The target was an SRPBCC family protein from Candidatus Lokiarchaeota, possibly a single domain of it.

Target sequence: MQIKVRCIVPKLEKKIELNAPVEKIYGILNDFMILPRWNITVNGIEEEKPGTYQINSTVGDIVNVVIEDVPNERMTSRQENSPMLEIGYIFEPKGDSTVVTLWTEFELEDQRSVLEMAADLFLKSLKVYVNYLESGGVPEDYVKKFNKIRKA

Starting binder sequence: RRRRRRRRLLLRRRRLAQFLRLLRFLLRVLLEELDELAENGAASSANSSFDDDDDASADADEDERRSLRRKLEILSPLFRAMLFETEERRRRRR

Predicted structure:
Amino acid sequence: MQIKVRCIVPKLEKKIELNAPVEKIYGILNDFMILPRWNITVNGIEEEKPGTYQINSTVGDIVNVVIEDVPNERMTSRQENSPMLEIGYIFEPKGDSTVVTLWTEFELEDQRSVLEMAADLFLKSLKVYVNYLESGGVPEDYVKKFNKIRKA
Amino acid sequence: RRRRRRRRLLLRRRRLAQFLRLLRFLLRVLLEELDELAENGAASSANSSFDDDDDASADADEDERRSLRRKLEILSPLFRAMLFETEERRRRRR
């Protein structure tokens, strides 16, 4: 048995409270094909095979592989060609609301502040979309903020 | 032989490019958010020559504006350093 001793992998997490039941929040995050609709860090997505996605993102083209999926409780993905090695969600129901924890393990400690800001934008992007839906918005009519930033 | 060193160089360039793209994106988002807050405040001031009643909302906007500026203070040195390296490379092509 070979045991490879690695440096401590940097980790971060961010929380946000969303004004919708856990089933709705999980349903949005589990539907990877709608990421470009609401997530300002994602511009496009293709499913290569079940659970494996190619994502055109603000950091470039990455691969996201779902490795754990427990409905309404948690979801974990491994990423390739990304500053993040793993990314995951933990869902905590609070009556009619849901607290989502976005956590990530990432490669370079020097990128912590930048990745924390990206995570905050990720979660804010989700909150804006959820608020739009809870106000009666039609999902297909949603226009995300900063949709044109990528084109520069 | 030389493929191991070439692969390491390509990986370092890829990571640098990812970081620059992320910094550029974050800077643009923060600047747009500050512009939106300034525009809303200016519109409120312009309209308020007759009807200026929401000072509590103005305090919350100022706190958000301050928070966004702190984020810019973290990002701006990193982004300027990356832009300077990019601009120096363009000048050397000539």

Every structure and binding outcome reported here came from computation, not from experiment.

The first candidate, carrying the binder mutations Arg28Ile+Lys71Arg+Ile74Val, was strongly disfavored by the calculation. In the starting design, Lys71 and Ile74 of helix 2 lay against target Met117, while Arg28 of helix 1 made no lasting contact. The candidate could not be placed reliably on the target, and no single mutation could be blamed.

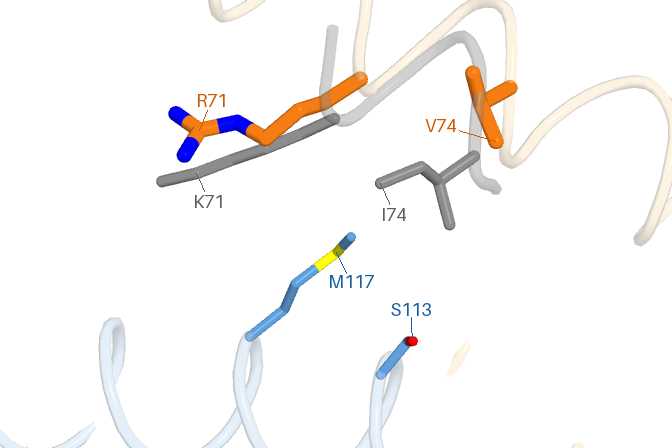
Lys71Arg and Ile74Val, laid onto the earlier pose near target Ser113 and Met117, with old side chains gray, new ones orange and target residues blue. Throughout, dashed lines are the polar contacts of just the one model drawn; the text follows the consensus of the predictions, so the two can differ.

Leu22Phe was predicted to impair binding severely. Binder Leu22, in helix 1, had fitted against target Val59 and Val114, whereas phenylalanine left the binding mode uncertain. The rigid ring was probably too bulky for this site, and the starting design remained the running best.

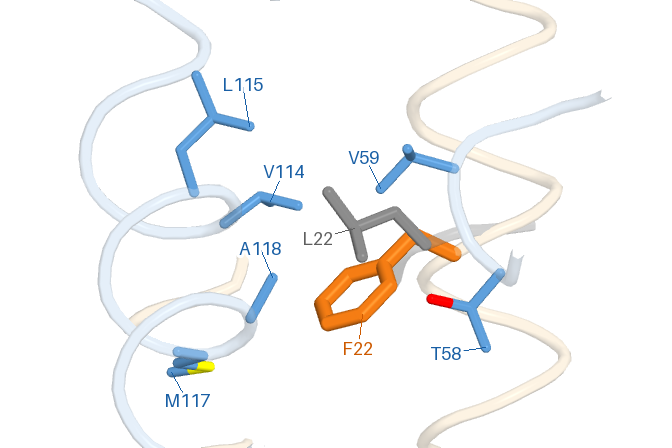
Leu22Phe with target Val59, Val114 and Ala118.

With Glu33Gln, predicted binding was improved. The helix 1 glutamate had only grazed target Leu121 and Phe146, but glutamine hydrogen-bonded to the Phe146 backbone and rested against target Arg150. An amide can donate a hydrogen bond where a carboxylate cannot, which may have helped, even though binder Lys71 now lay near the like-charged target Lys124. This candidate became the running best.

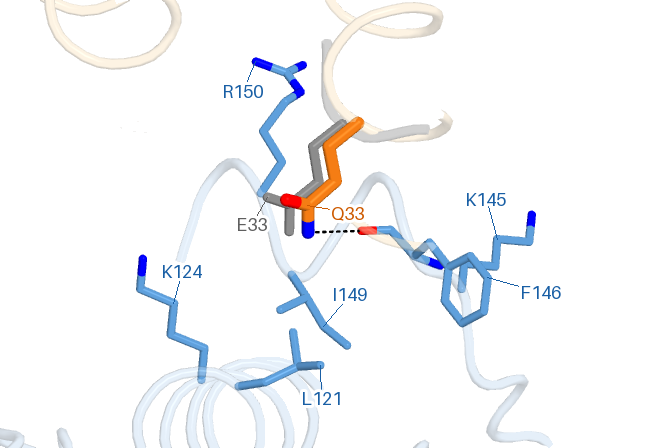
Glu33Gln with target Leu121, Phe146 and Arg150.

The modelled interaction got weaker with Arg28Glu+Gln33Glu+Glu64Arg, and no dependable pose emerged. In the running best, binder Arg28 lay on target Phe146, Gln33 bonded to that residue's backbone, and Glu64 of helix 2 formed a salt bridge with target Arg150. Reversing the preceding mutation and replacing a salt-bridge partner with a positive charge were both plausible causes.

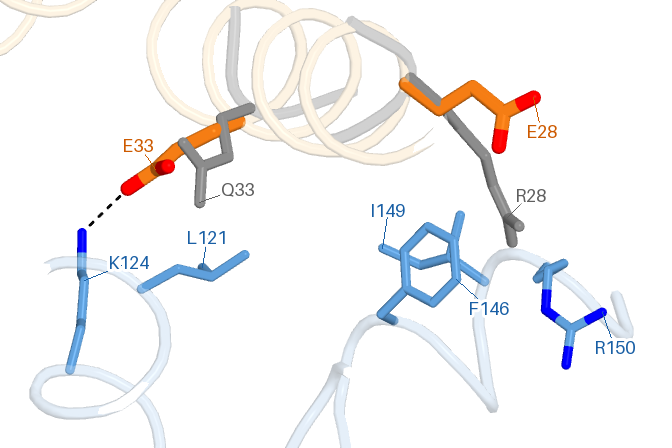
Gln33Glu and Arg28Glu with target Phe146, Ile149 and Arg150.

Val29Ile was predicted to diminish binding. Both side chains contacted target Leu121 and Phe146 from helix 1, but binder Gln33 lost its hydrogen bond to the Phe146 backbone. The additional carbon may have crowded a site already filled by valine, which was retained.

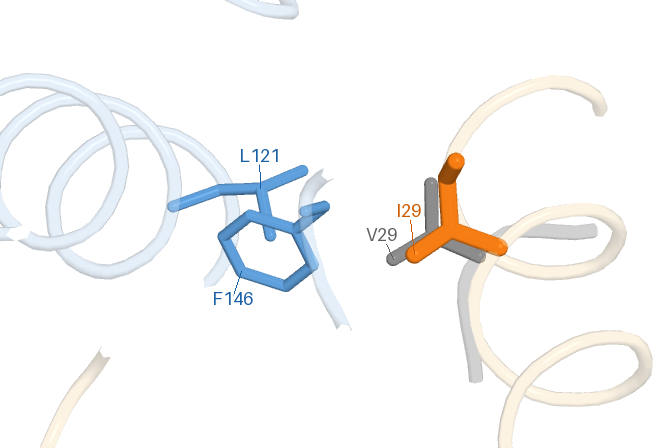
Val29Ile with target Leu121 and Phe146.

The calculation favored Leu23Ile, which became the running best. This helix 1 position touched target Val114 both before and after, while the hydrogen bonds from binder Gln33 to target Phe146 and from binder Glu36 to target Asn147 disappeared. The contacts did not explain the gain, but evidently neither bond was indispensable.

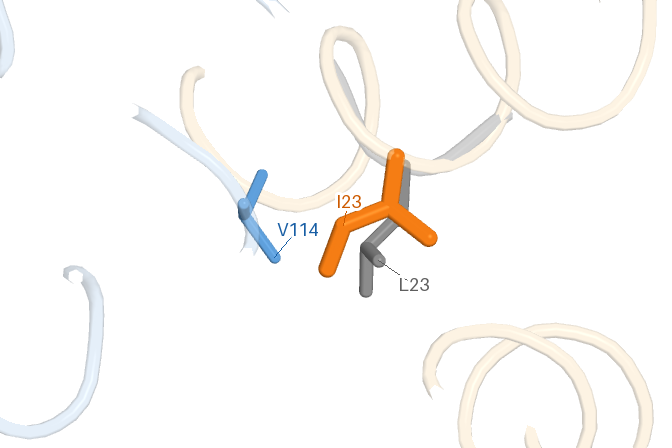
Leu23Ile with target Val114.

Predicted binding was essentially unchanged by Phe25Ala+Leu30Phe+Asn40Glu, all in helix 1. Binder Phe25 had covered target Ile40, Thr41, Thr58 and Phe146, whereas alanine only brushed Thr58. Meanwhile, binder Phe30 reached target Met117 and Leu121, which leucine had not steadily engaged, and Glu40 formed salt bridges with target Arg150 and Lys151. Losses and gains may have cancelled, and the candidate was not kept.

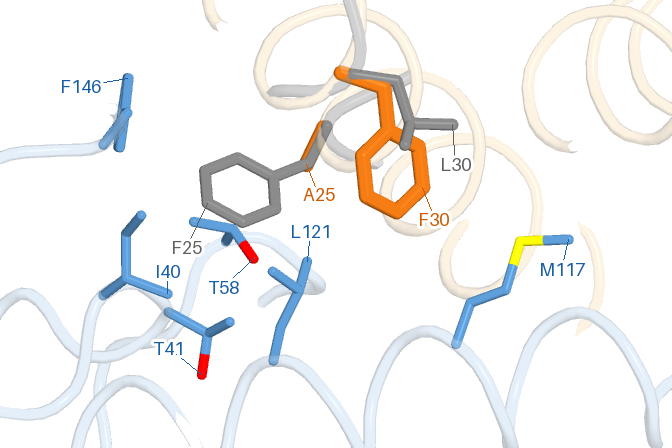
Phe25Ala and Leu30Phe with target Ile40, Thr58, Met117, Leu121 and Phe146.

Phe25Ala+Val29Ile+Glu36Asp made the modelled interaction much weaker. Of the ring's former partners, binder Ala25 kept only target Thr58, and Ile29 met target Ile40 instead of Leu121 and Phe146. Asp36, farther along helix 1, gave up target Asn147 for a glancing contact with Lys148. Binder Arg28 also left target Phe146, and Gln33 and Leu37 left target Arg150, suggesting that this whole stretch had loosened.

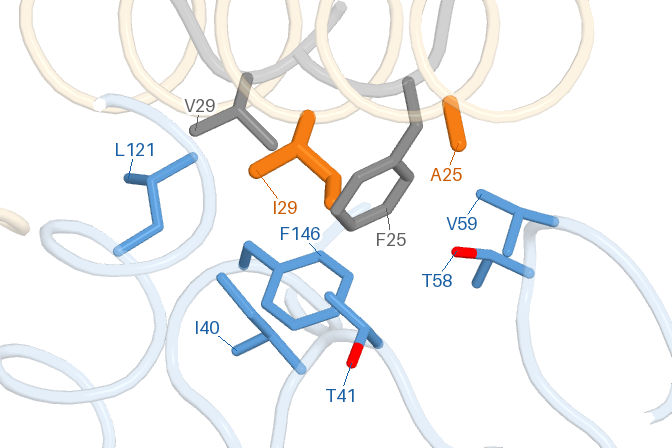
Phe25Ala and Val29Ile with target Ile40, Thr58, Leu121 and Phe146.

Arg14His+Leu30Phe+Glu32Ala was predicted to boost binding. Binder His14, early in helix 1, kept arginine's hydrogen bond to target Asn81 and also lay against that residue. Phe30 again added contacts with target Met117 and Leu121, while Ala32 lost glutamate's contact with target Phe146 and merely skimmed Asn147. Fuller coverage of the hydrophobic surface was a plausible explanation, although no mutation was isolated. All three were carried forward.

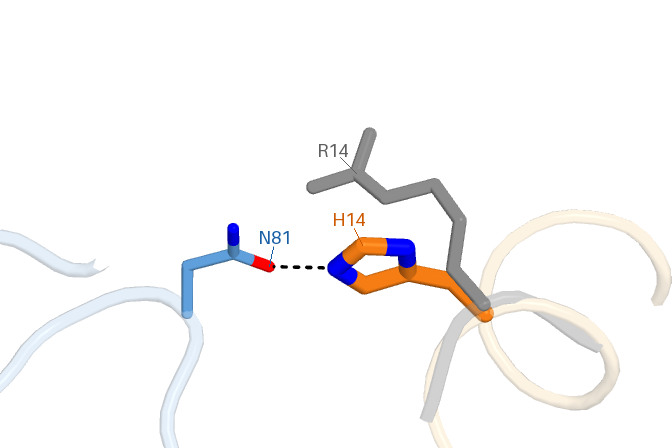
Arg14His with target Asn81.

Predicted binding was reduced by Phe25Ala+Glu36Asp+Glu64Arg. Binder Ala25 again lost nearly all of the ring's contacts, and the shorter Asp36 lacked the salt bridge that Glu36 now made with target Arg150. Neither residue at binder position 64 engaged the target steadily. The pose shifted and binder Gln18 left target Val59, perhaps because two anchors had gone together.

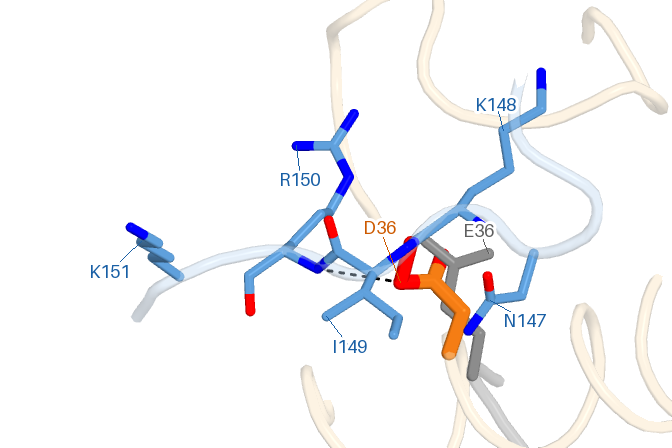
Glu36Asp with target Asn147, Lys148 and Arg150.

Asn40Glu alone was neither favored nor disfavored by the calculation. Binder Asn40 had no persistent partner, and glutamate formed salt bridges with target Arg150 and Lys151. Such pairs at an interface edge may gain little over interactions with water. The running best was unchanged.

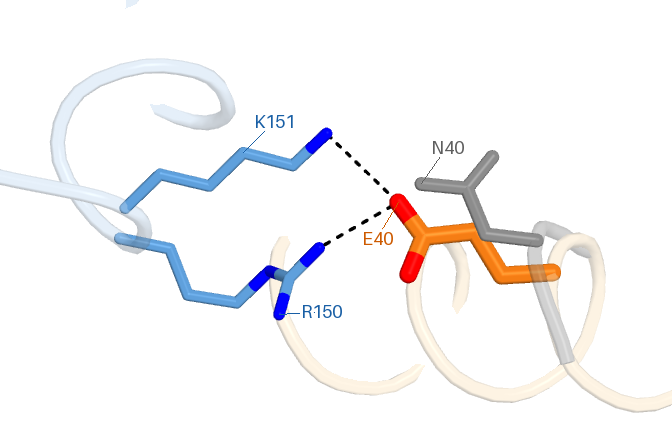
Asn40Glu with target Arg150 and Lys151.

Gln33Ser was predicted to impair binding. Binder Gln33 had by now settled against target Asn147, whereas serine touched Arg150. Binder Leu22 gained target Ala118, Glu36 hydrogen-bonded to target Asn147, and Lys71 moved away from target Lys124. These apparent gains left the result unexplained, although serine may have been too small to fill the site.

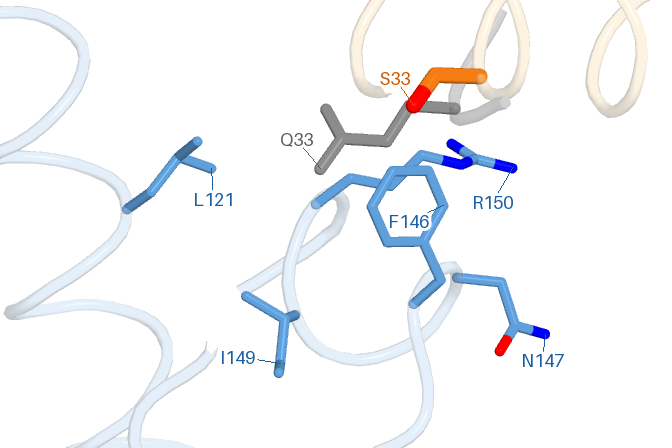
Gln33Ser with target Phe146, Asn147 and Arg150.

The calculation disfavored Gln18Trp+Leu22Met+Glu36Tyr. In helix 1, Trp18 kept target Val59 and added Pro83, but lost glutamine's hydrogen bond to the target Asn81 backbone. Binder Met22 added target Ala118 to leucine's partners, and Tyr36 lay against target Asn147 and Arg150 without the salt bridge. Elsewhere, binder Arg15 gained packing against target Glu107 and Leu26 left target Val114. The extra packing apparently did not offset the lost interactions.

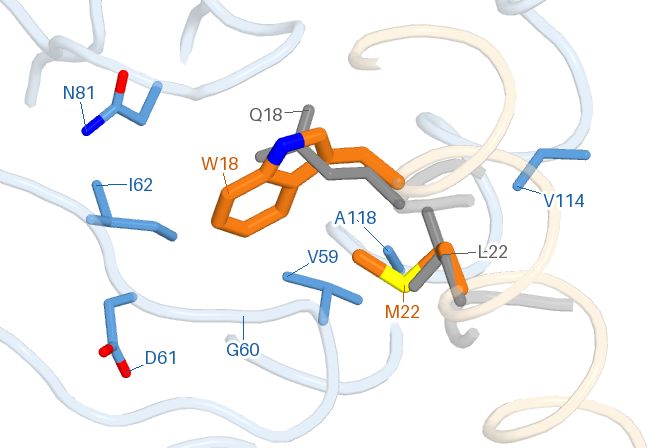
Gln18Trp and Leu22Met with target Val59, Asn81, Val114 and Ala118.

With Glu36Arg, the modelled interaction stayed about as strong. The salt bridge to target Arg150 gave way to contact with target Asn147, the arginine approached the like-charged target Lys148, and binder Phe30 lost target Leu121. Tolerance of this charge reversal suggested that the bridge contributed little by itself. Glutamate was retained.

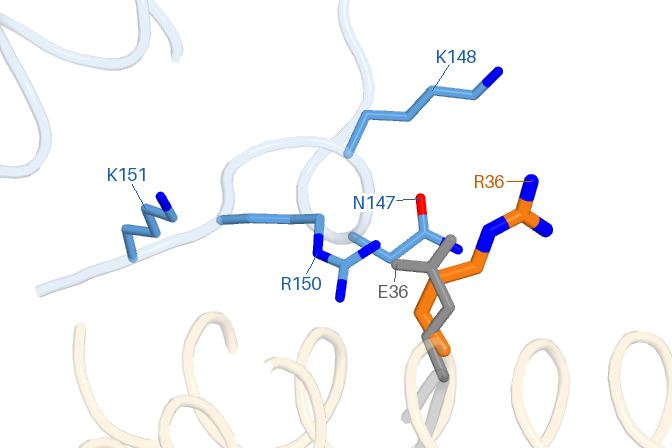
Glu36Arg with target Asn147, Lys148 and Arg150.

Phe19Met+Arg28Lys+Gln33His was predicted to improve binding and became the running best. In helix 1, Met19 kept target Gln111 and Val114 and added Pro83, while Lys28 rested on target Phe146, which arginine had been scarcely touching. Binder His33 exchanged target Asn147 for Ile149 and Arg150 and hydrogen-bonded to the Phe146 backbone. Binder Arg15 and Leu22 gained packing with target Glu107 and Ala118, respectively, and Lys71 no longer neighbored target Lys124. A closer overall fit seemed likely, but individual contributions were not resolved.

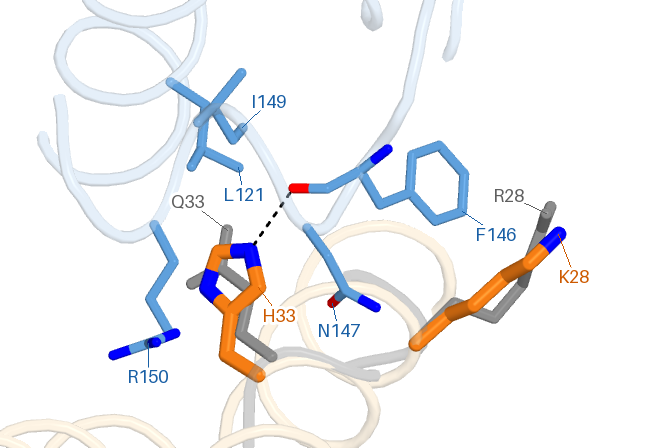
Gln33His and Arg28Lys with target Phe146, Ile149 and Arg150.

This candidate was the best overall, with a confidently modelled interface and predicted binding greatly improved over the start. It differed from the starting design by Arg14His+Phe19Met+Leu23Ile+Arg28Lys+Leu30Phe+Glu32Ala+Glu33His.

Final binder sequence: RRRRRRRRLLLRRHRLAQMLRLIRFLLKVFLAHLDELAENGAASSANSSFDDDDDASADADEDERRSLRRKLEILSPLFRAMLFETEERRRRRR

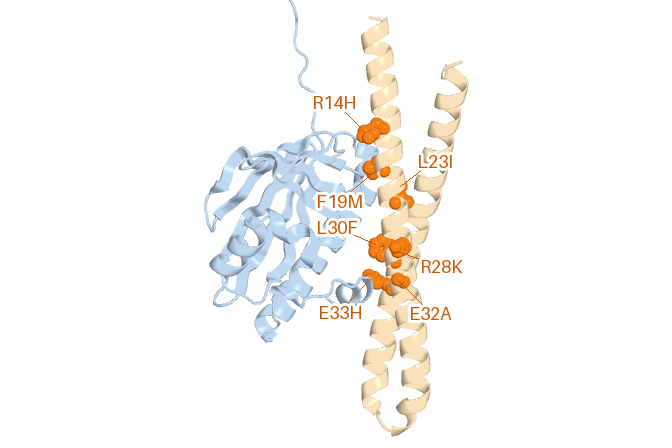
The final complex, with the target pale blue, the binder pale orange and side chains that differ from the start as orange spheres.

Overall, the predictions favored a helix with a closely fitted hydrophobic face. Binder Met19, Leu22, Ile23, Leu26, Val29 and Phe30 covered target Val59, Val114, Met117, Leu121 and Phe146, with Lys71, Ile74 and Leu75 of helix 2 also meeting Met117. Single mutations supported leucine over phenylalanine at 22, isoleucine over leucine at 23 and valine over isoleucine at 29. A ring at binder position 25, spanning target Ile40, Thr58 and Phe146, appeared worth keeping, although alanine there was tolerated in one combination. Met19 and Phe30 were supported only alongside other mutations.

Around this core, the favored design placed binder His14 and Gln18 as hydrogen-bond partners for target Asn81, and Arg12 and Arg15 opposite target Asp110 and Glu107. At binder position 33, the predictions preferred a medium-sized polar side chain, glutamine or (in combination) histidine, to glutamate or serine. Binder Glu36 and Glu64 paired with target Arg150, but adding a negative charge at 40 or reversing the one at 36 made little predicted difference. The clearest changes to avoid were extra bulk at binder positions 22 and 29, and a small or acidic residue at 33.